Swaps in a minibinder against a Streptomyces EspG protein

The surface that this binder covered was a patch of aromatic and aliphatic side chains, spread over helices and strands and bordered by charges. It belongs to an ESAT-6 protein secretion system EspG family protein from Streptomyces.

Target sequence: MTDGWVDLDHEFDLVIDYDPSRWLEIPPRWEKESWQDIDAWARECAELLWRSHGQDPGESGVPFLAGTLRRCADVFAPERFDTRVLLHVTTPTSMPLPLFASVEPSRGERDETLRSLVLAKDPDAVELPVVETHRTEELGEGLRAFRYVRQDDSPDVLAGLRYAWRDDELGTDVAVWTATDDIGQVMRAAEDIEQLTHKIQIRVWELEETTSQDAPS

Starting design, an 89-residue minibinder: MKRRFEDFKGLSRSEARRLLSELAGEAVEAFLNDEEADLDEIIEEMEEILQAQADDSDDGFGRFSRPEIREKILILLWAAFRKALQKSR

The two are predicted to dock like this:
């Protein structure tokens, strides 16, 4: 019991130690990164990806990839959505697959919430999902689900891959997800995605508080 | 196209999905064309539609949390992104 102390507020963040030969992260906060703007990030990443593959980009390869990466950053906007975005890129000419990751304070009952996170509360799911337990050393036991979701304006369905964990001690939930109508792309990325989930940790930041010495109520 | 939560409560699931797809496409096309758009308003409308659909369900969905809403919006934007690029070949 605290005798007159005000509890410190805490913030939670994800540490994702991804393999840079497989993943590019869209910077989650621009003013705290080494990049000066989206264009600088996109160009440098495109140049690096082409160089690491040892193929000749010609005159159009780097500008095209940089344009694609810049557009991904505009659309998925990690700062606007408070969601980390990692692009699965194994070749400089393939379409990147976005993988999303977030951490939030836990709400609701564990089993109901984790199931909801991996099923996405989607009444339009067309088949029973494949839901399995998935454990990582850093996040503990969670759930993994793969499923198909119907689209109104396309004969194709979306193939979705989702993960969720709850850290009961910290009171936080972690979710990782992607979906695409290119089922082959998700299947080709599935092992890399699963390996990445083993590299996710929750980091706790103590906020500097004025309440530590002269706290109001 | 500014709409309110109450304007969306009567939508069927098919109507809601169609409208969500249209809104996501509007946002993506603005970015692909380097055009200004009120993205905050578009995102807010998508949130309202998703929440109205969740509230109409009496079989255990309940309201979506804000993170769940954002997850769904990102998937919609990704779908619209792929579709727009296919058109621009």
């Amino acid at each position: 019991m605290t005798d007159g102390w005000v509890d410190l507020d805490h913030e939670f963040d994800l540490v994702i130690d991804y393999d840079p030969s497989r993943w590019l992260e869209i910077p989650p906060r621009w003013e705290k990164e080494s990049w000066q703007d989206i264009d600088a990030w996109a160009r440098e990443c495109a140049e690096l990806l082409w160089r690491s593959h040892g193929q000749d980009p010609g005159e159009s390869g780097v500008p095209f990839l940089a344009g694609t990466l810049r557009r991904c950053a505009d659309v998925f906007a990690p700062e606007r959505f408070d969601t980390r975005v990692l692009l699965h890129v194994t070749t400089p000419t393939s379409m990147p697959l976005p993988l999303f990751a977030s951490v939030e304070p836990s709400r609701g009952e564990r089993d109901e919430t984790l199931r909801s996170l991996v099923l996405a509360k989607d009444p339009d799911a067309v088949e029973l999902p494949v839901v399995e337990t998935h454990r990582t050393e850093e996040l503990g036991e969670g759930l993994r689900a793969f499923r198909y979701v119907r689209q109104d304006d396309s004969p194709d369905v979306l193939a979705g891959l989702r993960y969720a964990w709850r850290d009961d001690e910290l009171g936080t939930d972690v979710a990782v997800w992607t979906a695409t109508d290119d089922i082959g792309q998700v299947m080709r990325a599935a092992e890399d995605i699963e390996q990445l989930t083993h590299k996710i940790q929750i980091r706790v930041w103590e906020l500097e508080e004025t309440t530590s010495q002269d706290a109001p109520s | 196209m500014k709409r309110r939560f109450e304007d969306f409560k009567g939508l069927s699931r098919s109507e809601a999905r169609r409208l969500l797809s249209e809104l996501a496409g509007e946002a993506v096309e603005a970015f692909l064309n380097d055009e200004e758009a009120d993205l905050d308003e578009i995102i807010e409308e998508m949130e309202e539609i998703l929440q109205a659909q969740a509230d109409d369900s009496d079989d255990g969905f309940g309201r979506f949390s804000r993170p769940e809403i954002r997850e769904k919006i990102l998937i919609l934007l990704w779908a619209a992104f792929r579709k727009a690029l296919q058109k621009s070949r």

Every structure, gain, loss and neutral result here was computed rather than measured. The binder laid helix 4 across the patch, with helices 2 and 3 at the margins. Each variant was made from, and compared with, the best design so far, which we will call the parent.

1. I43L/P67M gave a predicted gain over the starting design. Leucine 43, in binder helix 3, rested against target F81 as isoleucine had. In helix 4, proline 67 had met only target E104, whereas the longer, flexible methionine also reached S102, V103, L117 and A175. That wider coverage may have outweighed a lost hydrogen bond from binder R82 to target T180, though neither swap was tested alone. This variant became the parent.

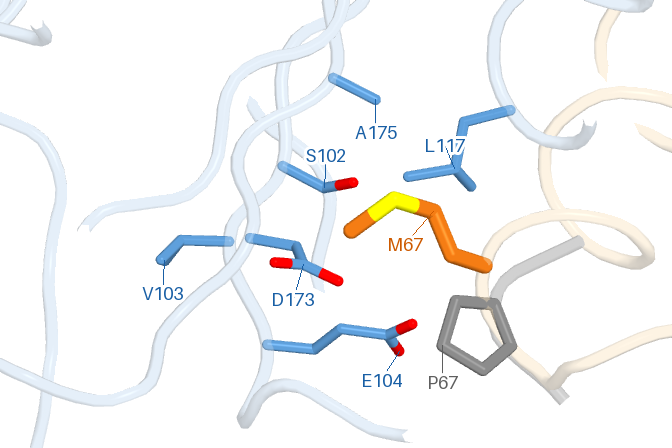
Binder swap P67M, with the old side chain in gray, the new one in orange, and target S102, V103, E104, L117, D173 and A175 in blue. In every panel, a dashed line is a polar contact in that particular model; the text follows the consensus of the predictions, so the two can differ.

2. F31K/D40L underperformed the parent in silico. In binder helix 2, F31 had leaned on target D74, V75, R80 and F81. Lysine kept the D74 contact but brought a positive charge near R80. Meanwhile, leucine 40 in helix 3 gave up aspartate's salt bridge to that same arginine, so both swaps probably suited R80 poorly.

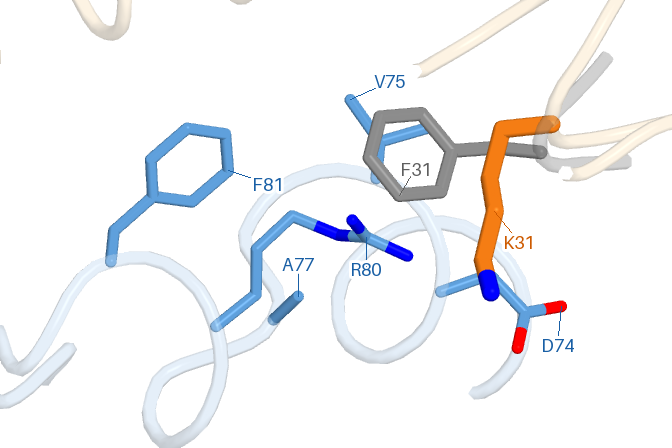
Binder swap F31K beside target D74, V75, R80 and F81.

3. L32M/I73M was predicted to be deleterious. Binder position 32, in helix 2, kept target R71 but lost V75, while position 73, in helix 4, let go of target F81. Branched side chains may have fitted these spots more steadily than flexible methionine.

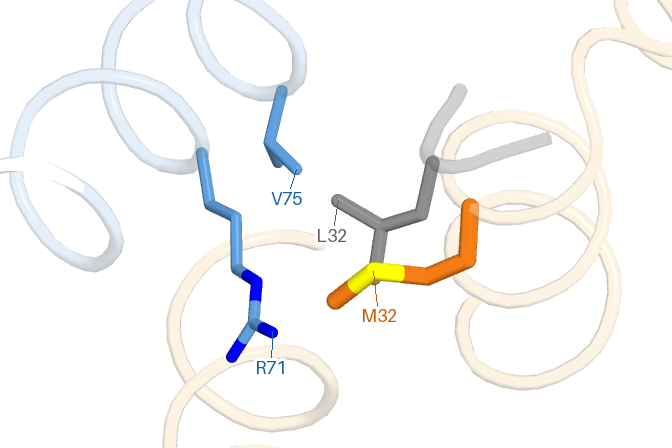
Binder swap L32M with target R71 and V75.

4. L74K/R82Y, both in helix 4, brought a large predicted loss. In the parent, L74 had nestled among target F76, F81, T83 and F100, and R82 had formed a salt bridge with target D181. The variant could not be placed reliably, so its contacts were unknown. Burying a charge among aromatic rings was a plausible cost, as was removing the partner of D181.

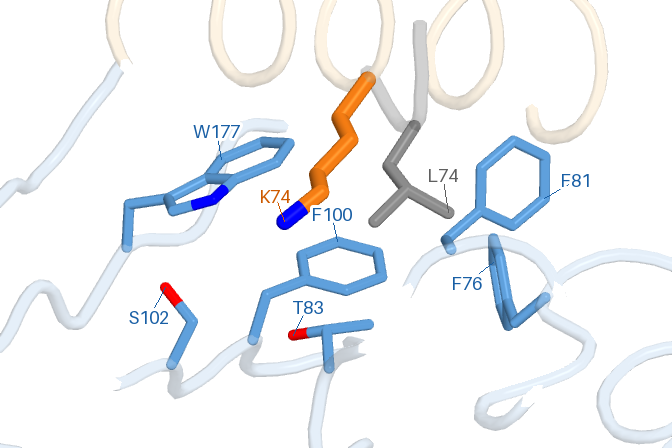
Binder swap L74K among target F76, F81, T83 and F100.

5. W78D/R82N was predicted to be strongly deleterious. Binder W78, in helix 4, had covered target F76, M95, L97 and P98 and hydrogen-bonded to the backbone of A179. Again, no dependable binding mode emerged. A small, charged aspartate was presumably a poor match for that greasy site, although the arginine at 82 had gone too.

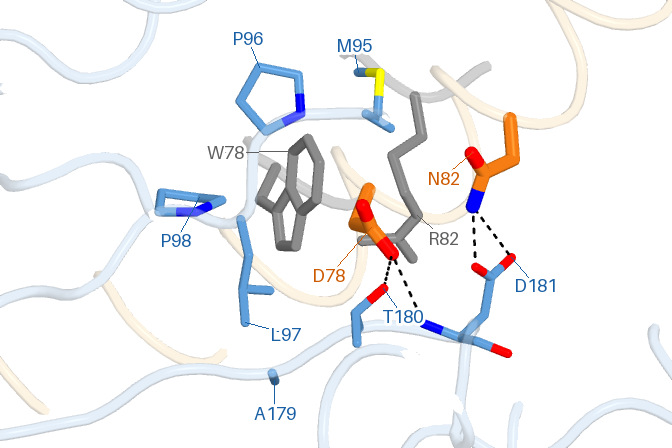
Binder swaps W78D/R82N near target M95, L97, P98, A179 and D181.

6. R82Q/L85I came out neutral in silico, and the parent stayed. In binder helix 4, glutamine replaced the salt bridge with hydrogen bonds to target T180 and D181, and isoleucine met target M95 as leucine had. A polar partner seemed sufficient at 82, even though binder R17 also lost its bridge to target D152.

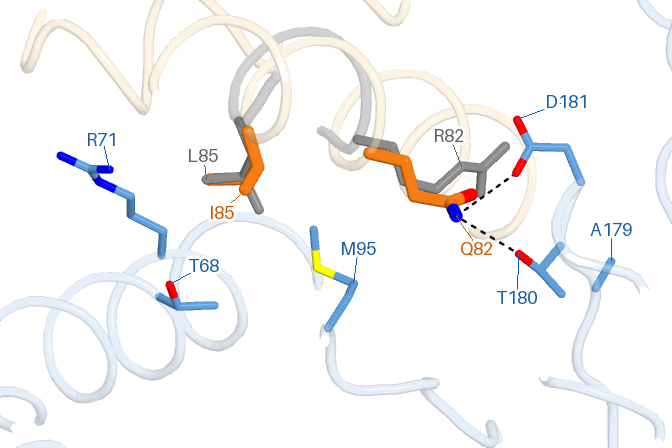
Binder swaps R82Q/L85I with target M95, T180 and D181.

7. With R70H/W78F came a predicted loss. In binder helix 4, histidine 70 kept arginine's hydrogen bond to the backbone of target F81 but not its salt bridge with D82. Phenylalanine 78 retained much of tryptophan's hydrophobic contact, yet lost target M95 and, lacking the indole NH, the hydrogen bond to A179. Either swap could have been responsible.

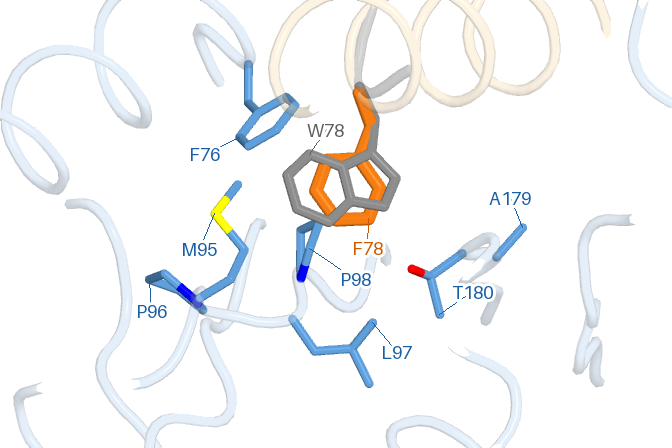
Binder swap W78F among target F76, M95, L97, P98 and A179.

8. R17K/L74H underperformed by a wide margin in silico. Lysine 17, in binder helix 2, held the salt bridge to target D124 and dropped the one to D152. Histidine 74 traded side-chain packing with target F76 for a hydrogen bond to its backbone. Since the D152 bridge had also vanished in neutral variant 6, a polar ring in the hydrophobic pocket was the likelier problem.

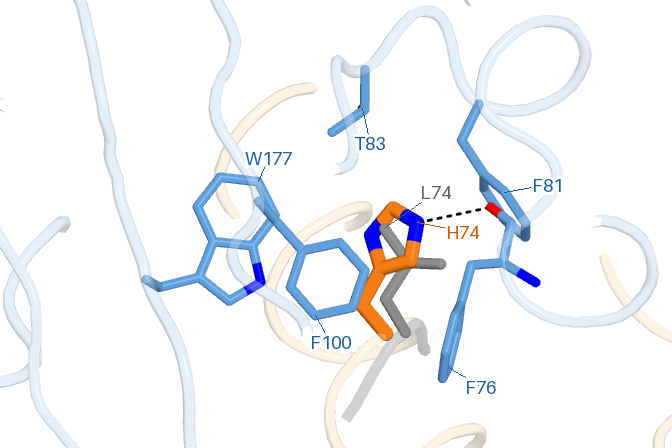
Binder swap L74H with target F76, F81, T83 and F100.

9. For R13H/R82W, the predicted loss was large. Histidine 13, in binder helix 2, left target P123 and hydrogen-bonded to D124. Tryptophan 82 lay against target M95 instead of T180 and D181, while nearby binder W78 lost target L97 and its hydrogen bond to A179. The added bulk may have disturbed that neighbor.

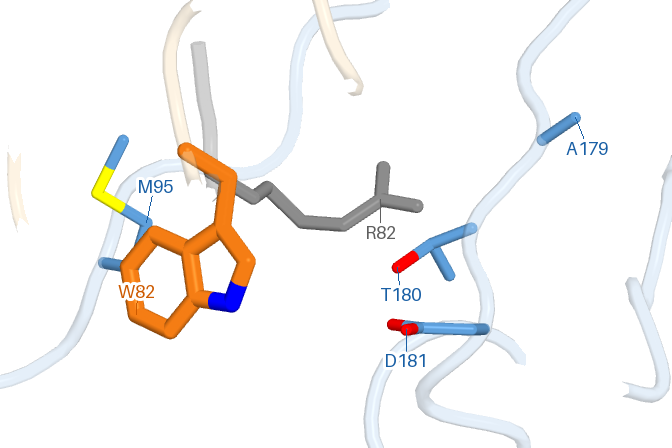
Binder swap R82W beside target M95, A179, T180 and D181.

10. D40Y/M67Y was predicted to be deleterious. Binder Y40 only grazed target R80, where aspartate had made a salt bridge. Binder Y67 kept E104 alone of methionine's target contacts, suggesting that a rigid ring followed this surface less well than a flexible chain.

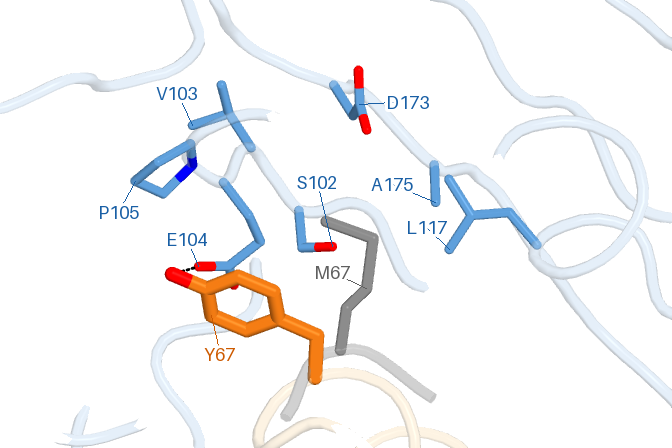
Binder swap M67Y with target S102, V103, E104, L117 and A175.

11. The binder swaps L74Y/F81W produced a large predicted loss. Tyrosine 74 hydrogen-bonded to the backbone of target F76 but lost T83. Further along helix 4, tryptophan 81 reached target T68 and M95 and gave up C72 and F76. The whole binder shifted, and its I73 and I75 lost target F81 and W177, respectively, as though the larger rings did not fit.

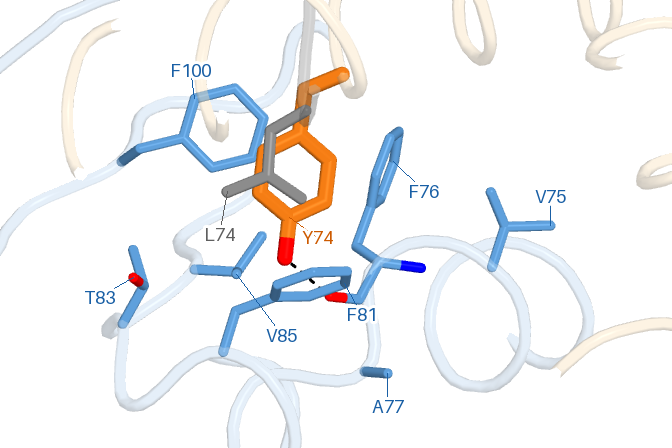
Binder swap L74Y amid target F76, F81, T83 and F100.

12. E68Q/E71Q outperformed the parent in silico. In binder helix 4, position 68 kept its hydrogen bond to target S116. Position 71 stayed against target W177 but exchanged a salt bridge with R162 for a hydrogen bond to the backbone of L117. Neutral amides cost less to withdraw from water than carboxylates, which may explain the gain, though the swaps were not separated. Both were carried forward in the new parent.

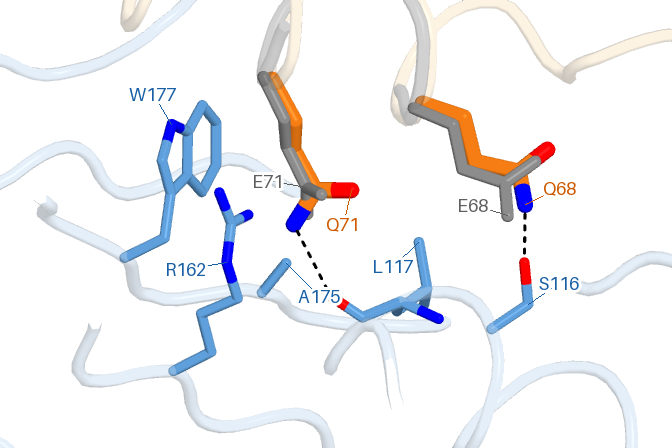
Binder swaps E68Q/E71Q near target S116, L117, R162 and W177.

13. L43D/L74F was predicted to be strongly deleterious. Binder L43 had lain against target R80 and F81, and binder L74 in its aromatic pocket. The variant's placement was too uncertain to assign contacts. A charge beside target F81, an oversized ring in the pocket, or both could have been to blame.

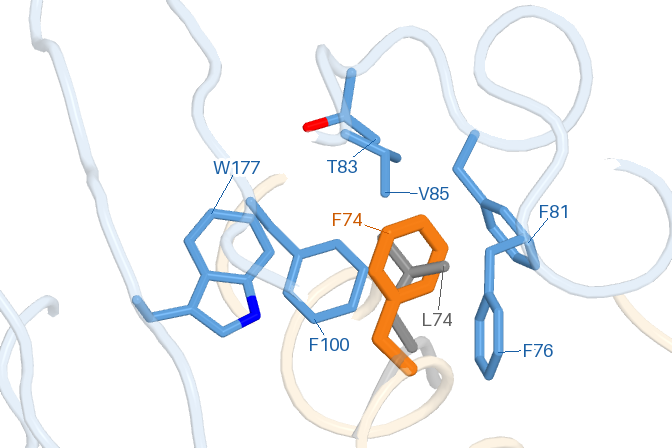
Binder swap L74F with target F76, F81, T83 and F100.

14. E41R/K72E was predicted to be neutral and was not kept. Binder position 41, in helix 3, had no lasting target contact in either form. In helix 4, lysine 72 had only brushed target L119, whereas glutamate formed a salt bridge with R162. The contacts did not explain why this brought no gain.

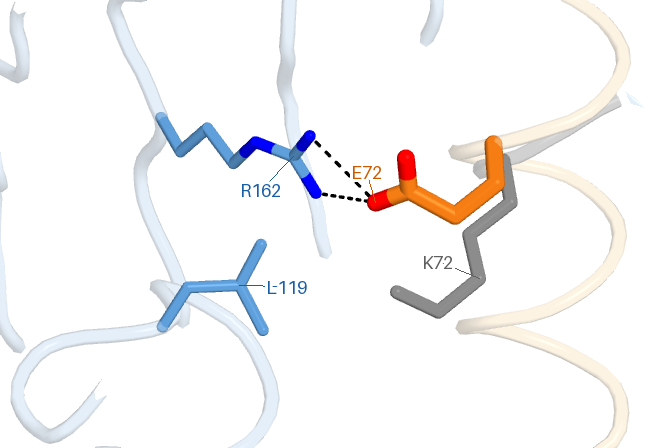
Binder swap K72E beside target L119 and R162.

15. D59E/F61R roughly matched the parent in silico, so the parent stood. Both positions lay in a binder loop and made no persistent contact with the target before or after, which probably accounted for the result.

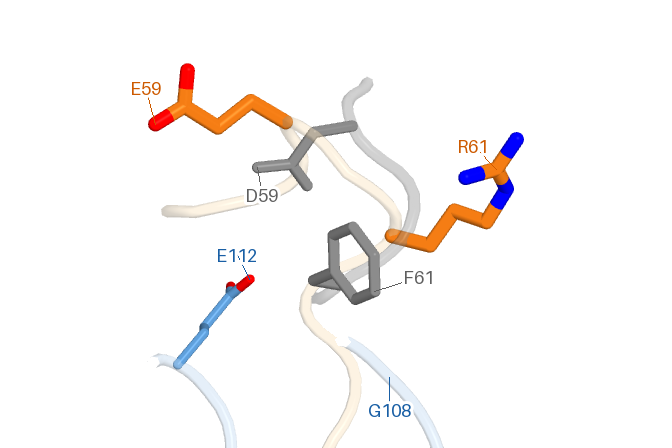
Binder swaps D59E/F61R with target G108 and E112.

The best design overall was variant 12, which carried I43L/P67M/E68Q/E71Q. It showed a large predicted gain over the start, and its interface was modelled with confidence.

Final sequence: MKRRFEDFKGLSRSEARRLLSELAGEAVEAFLNDEEADLDEILEEMEEILQAQADDSDDGFGRFSRMQIRQKILILLWAAFRKALQKSR

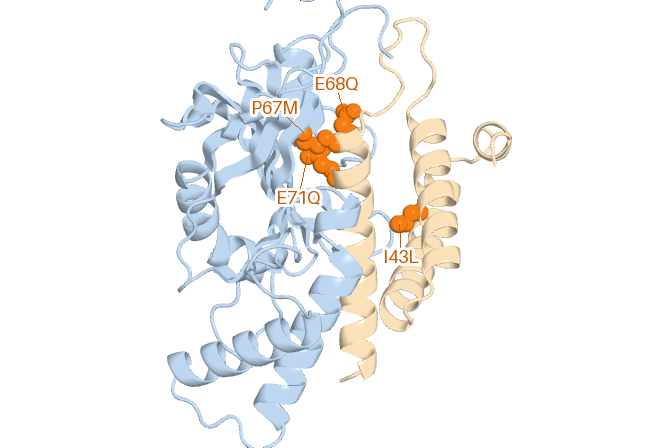
The whole final complex, with the target in pale blue, the binder in pale orange and side chains that differ from the start as orange spheres.

So what did this target want from a binder? The predictions favored a hydrophobic face on helix 4, with leucine at 74 among target F76, F81 and F100, and tryptophan at 78, offering both a broad ring and a hydrogen bond to target A179. Around that core, they favored designs with flexible methionine at binder position 67, neutral amides at 68 and 71, and phenylalanine or branched hydrophobic side chains at 31, 32, 43, 73 and 81. At the rim, the preferred designs paired binder D40 with target R80 and binder R70 with target D82, and offered target D181 an arginine or glutamine from position 82.

Because the swaps came in pairs, each preference remains an inference. With that caution, the predictions argued against charged or aromatic residues at binder position 74, smaller ones at 78, bulky rings at 67 or 82, and a positive charge next to target R80.